Recognition of a DUF3047 Domain by a Minibinder

The surface covered in this case belongs to a bacterial DUF3047 domain-containing protein. It comprises a short stretch of exposed strand and a long, proline-rich loop, with acidic side chains on both. The binder, 74 residues long, lays a β-sheet across them.

Target: MKACLWGLVGGLLSTLCYAQSHVELPFRVGNELGEALTLVVGVDERATERIDTLLGEQELPPMHPPRDVFHAVLRFYDSADGEWKWTYRDFRPLRQTDTFSIEYRLLVQRGSGRNIVLRWSYPLPEAIDSAVLSDRVTGSLVRIRFDGAQEGTVTNEFLEEFALRVWYRFPVTVWDAHKEPGLGAVGERAVWLYDLLGRLCWYGNHFPPAGGIPEIASGLYIGVEQHQGRWRRFLWWKP

Starting binder: MSRWVRLKNENGEEVLIWMNAIMKFFVQVLEKPKDGTLTPYAWYLETLEELEKKYNELIEEYKSKGFKIIKRVD

Folding the sequences together gives this model.
């Protein structure tokens, strides 16, 4: 973060620190006959563990079209409704750590084909470190990493359900030569103020008071707040 | 109950229209251009009557665009 924070301040303002609120990983699922669908997995700060229509998610009935028709879907458990739901786009909430992984469930009906063909763009989005598709029987009958080959094939005709695990990484956005920003327990708050040179100027367990902080110089600061395991960045002006 | 129809036009584009009334009143169109990547459109309806009407309207819509029925299961 130290060099990253200075680079962010030098060329970028806190608006770019907000730019990682939505990440999409589109991929194509098809058969060897060329029939395919594009699915999207990802994370979004507005996402819930439910169907989010504002994110383009649409609930499908939990059934495929006729057997000879190619079809592919993402399946997730909606804990609020107590139901498994099918969708073409599955966005999960951002986790409260700078690295985490999420497992998505893929269901495929081959239609008239025998093989499943996966395709993806490479490199992956910056916030995604890796993505790996595996079977749900042992985890080792199929293992397809979304790498520079940009294509993978499942030839085992009996496998219809897969796990796609995606590892996310968000840049560390805090400079601290003397302490790291903590991932506090739920309900705790930590706030850091850095000057434009990246030096830590103030630390508190509350948001800076409206009247200012007498111990620091007047000017513009880059703020970082951790609250209930969530991180946000802000600009703060001391009069 | 499950019904479906496949249509194809002279450019080799295909469409599947299928409906299902077993769990919910649902109709979906899967458009298949020559490159094979399907584009889905879906509707939920409140009654079987509305579902059957929408299903038939979609069939007629694609026929008016030059698609001809190549297989049908009613």
């Amino acid at each position: 973060m130290k060099a990253c924070l200075w680079g962010l301040v030098g060329g970028l303002l806190s608006t770019l620190c907000y730019a990682q609120s939505h990440v999409e990983l589109p991929f194509r699922v098809g058969n060897e006959l060329g029939e395919a669908l594009t699915l999207v997995v990802g994370v979004d700060e507005r996402a819930t563990e439910r169907i989010d229509t504002l994110l383009g998610e649409q609930e499908l009935p939990p059934m495929h079209p006729p057997r000879d028709v190619f079809h592919a879907v993402l399946r997730f458990y909606d804990s609020a409704d107590g139901e498994w739901k099918w969708t073409y786009r599955d966005f999960r909430p951002l986790r409260q750590t700078d690295t985490f992984s999420i497992e998505y469930r893929l269901l495929v009906q081959r239609g008239s084909g025998r093989n499943i063909v996966l395709r993806w763009s490479y490199p992956l989005p910056e916030a995604i470190d890796s993505a790996v598709l595996s079977d749900r029987v042992t985890g080792s009958l199929v293992r397809i990493r979304f790498d520079g080959a940009q294509e993978g094939t499942v030839t085992n005709e009996f496998l219809e359900e897969f796990a796609l695990r995606v590892w996310y990484r968000f840049p560390v956005t805090v400079w601290d030569a003397h302490k790291e920003p903590g991932l506090g327990a739920v309900g705790e708050r930590a706030v850091w103020l850095y000057d434009l040179l990246g030096r830590l100027c103030w630390y508190g367990n509350h948001f800076p008071p409206a009247g200012g902080i007498p111990e620091i110089a007047s000017g513009l600061y880059i703020g970082v707040e951790q609250h209930q395991g969530r991180w946000r960045r802000f600009l703060w002006w001391k009069p | 109950m499950s019904r479906w129809v496949r249509l194809k036009n002279e450019n080799g584009e295909e469409v599947l229209i299928w409906m299902n009334a077993i769990m919910k009143f649902f109709v979906q169109v899967l458009e298949k251009p020559k490159d094979g990547t399907l584009t889905p459109y879906a509707w939920y309806l409140e009654t079987l009557e509305e579902l059957e009407k929408k299903y038939n309207e979609l069939i007629e819509e694609y026929k008016s665009k030059g698609f001809k029925i190549i297989k049908r299961v009613d």

The structures and binding effects that follow are computed, and however plausible, none has been measured.

At the outset, the binder's fourth strand pairs with the target's strand at A36, while its sheet covers the target's loop from E59 to V69. Each mutant carries two substitutions in the binder and is compared with the baseline, the best design up to that point.

Mutant 1. Modeling suggests that, upon D35N+L38F, the binder loses affinity for the target. Binder L38, on the fourth strand, hydrogen-bonds backbone to backbone with target A36 and rests against A36, L37 and F70. Phenylalanine keeps the bond but trades F70 for E35, and the neighboring backbone bond from binder G36 to target A36 disappears. The ring may be too bulky for close strand pairing, although D35N, in a loop that only grazes the target, could contribute.

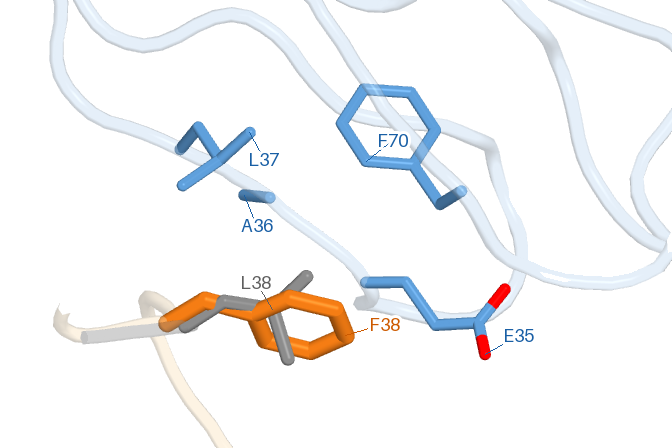
L38F beside target E35, A36, L37 and F70, with the old side chain gray, the new one orange and target residues blue. Throughout, dashed lines are the polar contacts of just the one model drawn; the description keeps to bonds found in a majority of the models.

Mutant 2. Per the model, binding after K32I+A42I stays about level with the baseline. On the third strand, isoleucine gives up the salt bridge from binder K32 to target E35. On the fourth, I42 lies against target Q58 and L60, where alanine only brushes Q58. Gain and loss may cancel, or both may be small. The starting design remains the baseline.

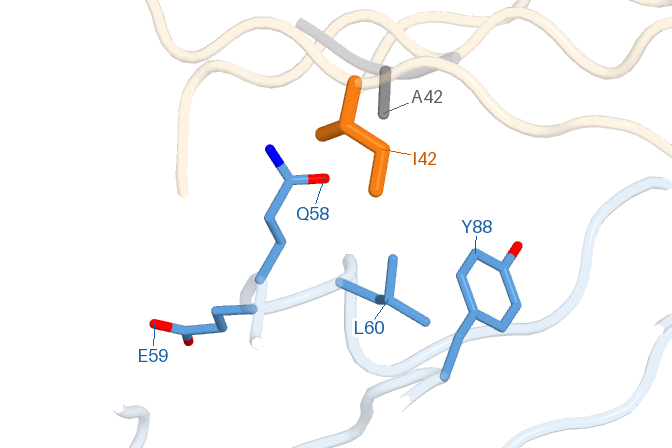
A42I with target Q58, E59, L60 and Y88.

Mutant 3. Edited by N20D+M23R, the binder is expected to bind less strongly. Position 20, on the second strand, still touches target M63, but now puts a charge beside that nonpolar side chain. In the following loop, binder M23 covers target P62, whereas arginine forms a salt bridge with target E83 instead. The new ion pair apparently does not repay these changes.

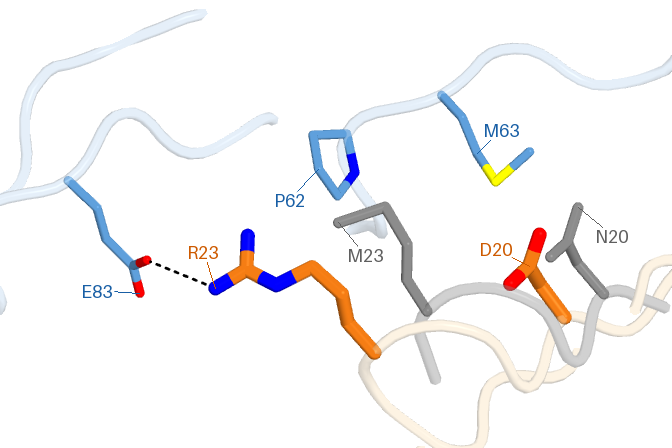
N20D and M23R with target P62, M63 and E83.

Mutant 4. The predicted grip of the L38R+K71Y variant loosens sharply. No reliable binding arrangement emerges, so its contacts cannot be read. Binder K71, on the fifth strand, has no lasting contact to lose. Suspicion therefore falls on arginine at 38, a charge where leucine meets the hydrophobic target L37 and F70.

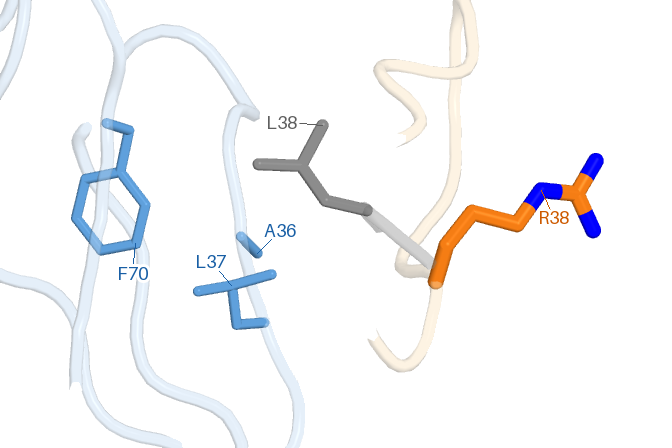
L38R with target A36, L37 and F70.

Mutant 5. For R6L+L38Y, the computed direction of binding is downward. Again the binder cannot be placed with confidence. Leucine cannot make the salt bridge from first-strand R6 to target D68, and tyrosine brings another ring to position 38. Either could be responsible, but all three larger residues tried at 38 accompany predicted losses.

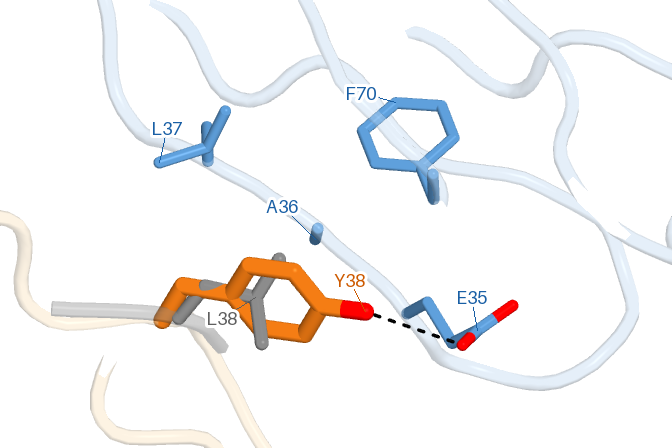
L38Y with target E35, A36, L37 and F70.

Mutant 6. With L38I+A42T, the complex is predicted to form more readily. Isoleucine keeps leucine's backbone bond and its packing against target A36, L37 and F70, while threonine only skims target Q58 and L60. The contacts thus explain little. Both new residues are β-branched, a shape that favors strands, so they may steady the binder's pairing edge. This mutant becomes the baseline.

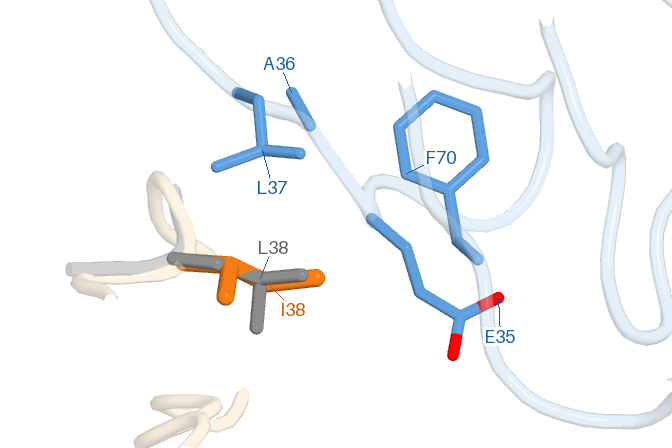
L38I with target E35, A36, L37 and F70.

Mutant 7. Modeling suggests that, upon P33A+K34V, the binder gains a great deal of affinity. These positions end the third strand and begin the next loop, and neither holds a steady target contact before or after. The one addition lies elsewhere, between binder F26 and target M63. Removing proline frees a backbone amide and may let the hairpin settle better, but that is conjecture, and valine's share is unknown. Both substitutions join L38I+A42T in the baseline.

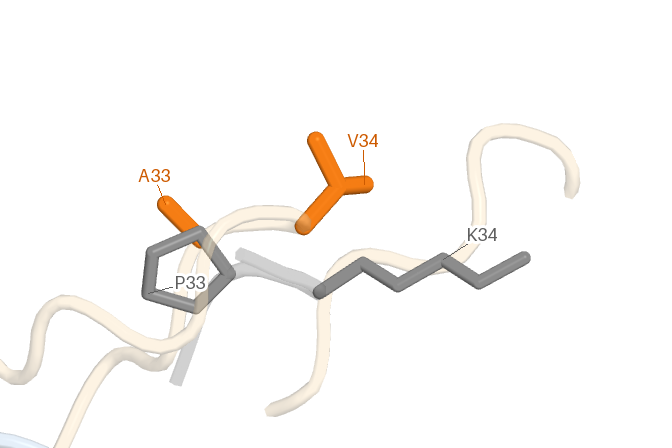
P33A and K34V, with no target residue near enough to be drawn.

Mutant 8. Per the model, binding after Y44K+I69E moves far downward. Binder Y44, on the fourth strand, hydrogen-bonds to the backbone of target E59 and lies against P61. With lysine, the binder adopts a different pose, in which K44 pairs with target D68. Fifth-strand position 69 is without steady contact in either form. Losing tyrosine's combination of ring and hydroxyl is the likelier cause.

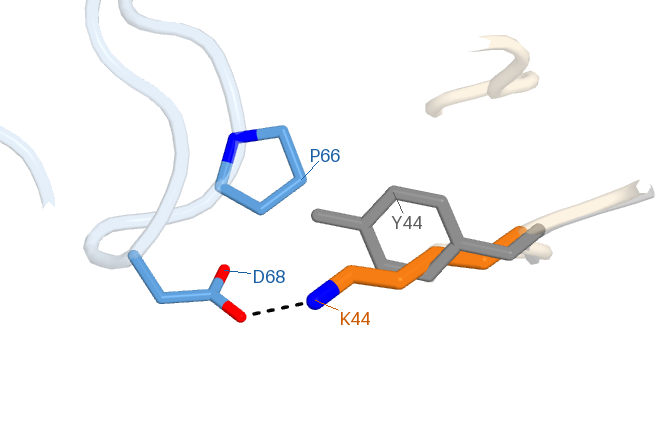
Y44K with target P66 and D68, the baseline binder superposed on the mutant.

Mutant 9. Edited by R3K+N20L, the binder should bind less strongly, according to the prediction. Position 3, on the first strand, stays clear of the target. L20 touches target P61 as well as M63, yet binder F26 loses M63 and binder Y44 loses its bond to target E59. Binder K24 gains a salt bridge to target E83 but nears the like-charged K85. Leucine seems to win its extra contact at its neighbors' expense.

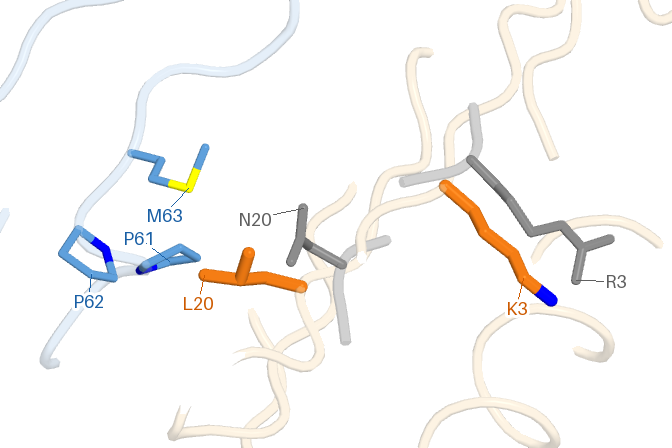
N20L and R3K, with target P61, P62 and M63.

Mutant 10. The modeled grip of the N20L+Y44K variant loosens greatly. The pose changes: L20 leaves target M63 and only grazes H71 and Y88, while K44 again pairs with target D68. Since N20L costs less when combined with R3K, the comparison points toward the loss of binder Y44.

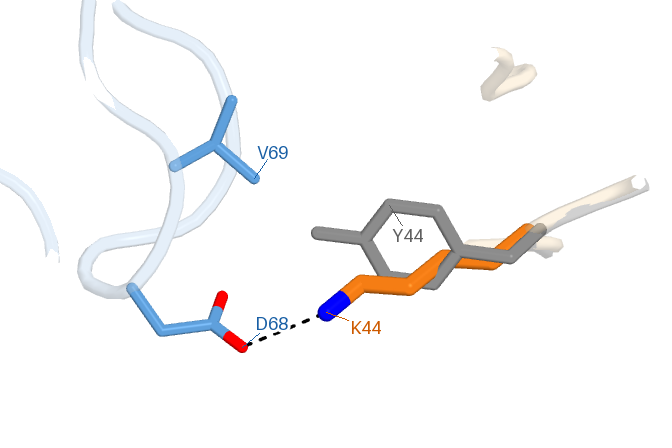
Y44K with target D68 and V69, the baseline binder superposed on the mutant.

Mutant 11. For K32H+T37D, the computed direction of binding is steeply downward. The binder sits differently, and neither new residue keeps a target contact. Histidine forfeits the salt bridge to target E35, but mutant 2 loses that too with little net effect. Binder T37 touches target R28, G34 and A36 only lightly, so aspartate, a poor strand former, may act by unsettling the pairing edge.

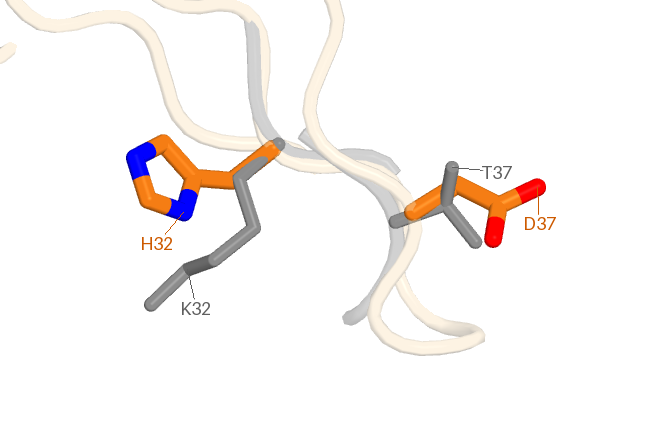
K32H and T37D, the baseline binder superposed on the mutant, with no target residue near enough to be drawn.

Mutant 12. With L16F+W18Q, the complex is predicted to form far less readily. On the second strand, binder W18 spans target M63, H64 and P65, whereas glutamine scarcely reaches M63. F16 meets target P65 and P66 in place of leucine's partner, V69. Binder N20 and F26 also lose M63. The broad indole probably supports this whole patch, though the two substitutions are not separated.

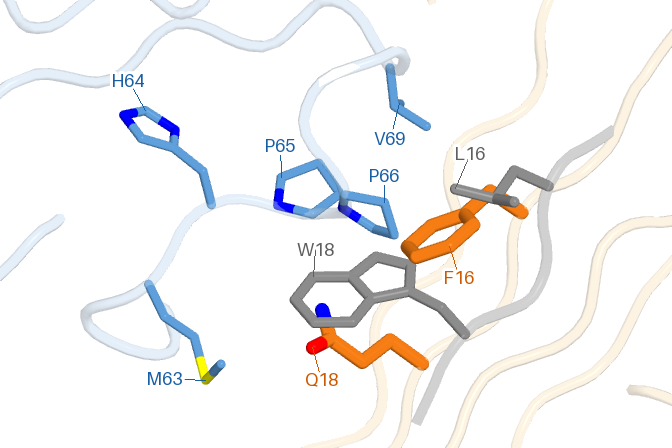
L16F and W18Q with target M63, H64, P65, P66 and V69.

Mutant 13. Modeling suggests that, upon R6L+Y44K, the binder loses much of its affinity. L6 has no steady contact to replace arginine's salt bridge with target D68, and K44, in an altered pose, merely brushes target D68 and V69. Y44K thus accompanies a changed pose and a large predicted loss with three different partners, which strongly implicates it.

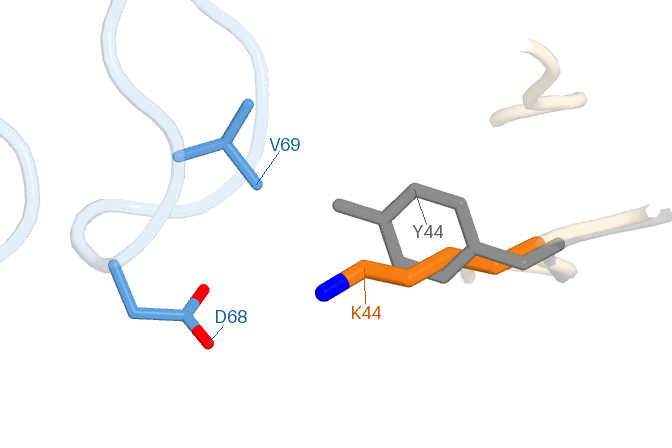
Y44K with target D68 and V69, the baseline binder superposed on the mutant.

Mutant 14. Per the model, binding after N20V+L30V falls a long way. On the third strand, binder L30 rests on target P65, while the shorter valine only grazes V69. V20 keeps target M63, but, as in mutant 9, binder F26 loses M63 and binder Y44 its bond to target E59. The recurrence suggests that a branched hydrophobic residue at 20 disturbs this cluster, with the shortening at 30 perhaps adding to the cost.

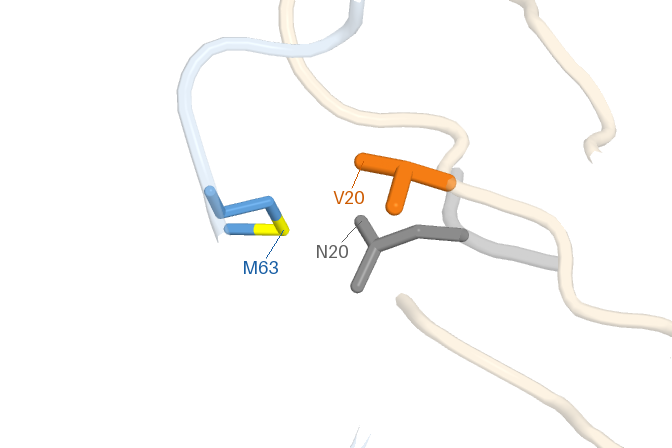
N20V with target M63.

Mutant 15. Edited by L30Q+I38L, the binder is expected to bind much less strongly. Polar Q30 exchanges packing on target P65 for glancing contacts with P65, V69, F70 and H71. The pose shifts, breaking the links from binder K24 and Y44 to target E59 and from binder T42 to target Q58. L38 keeps isoleucine's contacts, so position 30 is the likelier source, although undoing L38I may also matter.

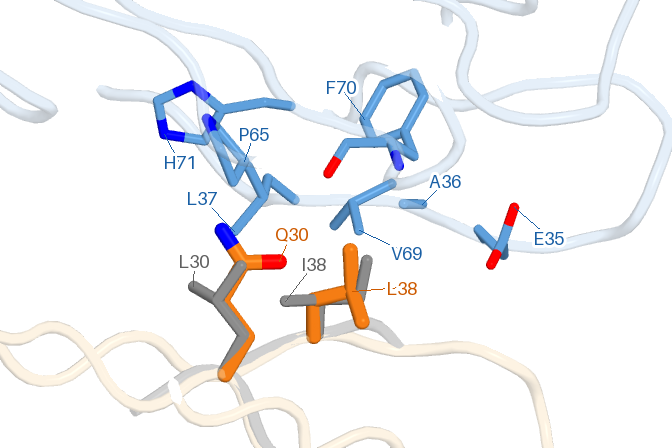
L30Q and I38L with target E35, A36, L37, P65, V69, F70 and H71.

The best design overall is mutant 7, which carries P33A+K34V+L38I+A42T. Its interface is modeled with confidence, and its predicted binding far exceeds that of the start.

Final binder: MSRWVRLKNENGEEVLIWMNAIMKFFVQVLEKAVDGTITPYTWYLETLEELEKKYNELIEEYKSKGFKIIKRVD

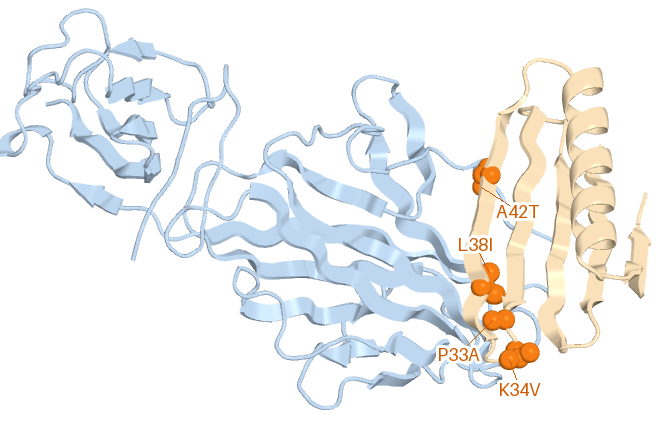
The final complex, with the target pale blue, the binder pale orange and side chains that differ from the start as orange spheres.

The predictions favor a binder that pairs with the target's strand and covers its loop with nonpolar side chains. At the strand, binder G36 and I38 bond to the backbone of target A36, and position 38 suits a medium aliphatic residue against target L37 and F70. Over the loop, the favored binder residues are tryptophan at 18 across target M63 to P65, leucine at 30 on P65, phenylalanine at 26 on P61 and M63, and tyrosine at 44 on P61 and the E59 backbone. Binder N20 and M23 are best kept, as are R6 and K24 opposite target D68 and E59. Alanine and valine at 33 and 34 are favored as a pair, despite lacking steady contacts, as is threonine at 42 together with I38.

The predictions disfavor rings or arginine at 38, lysine at 44, aspartate at 37, a smaller or polar residue at 18 or 30, and aspartate, leucine or valine at 20. Because every substitution is tested with a partner, these preferences are inferences, firmest where a pattern recurs.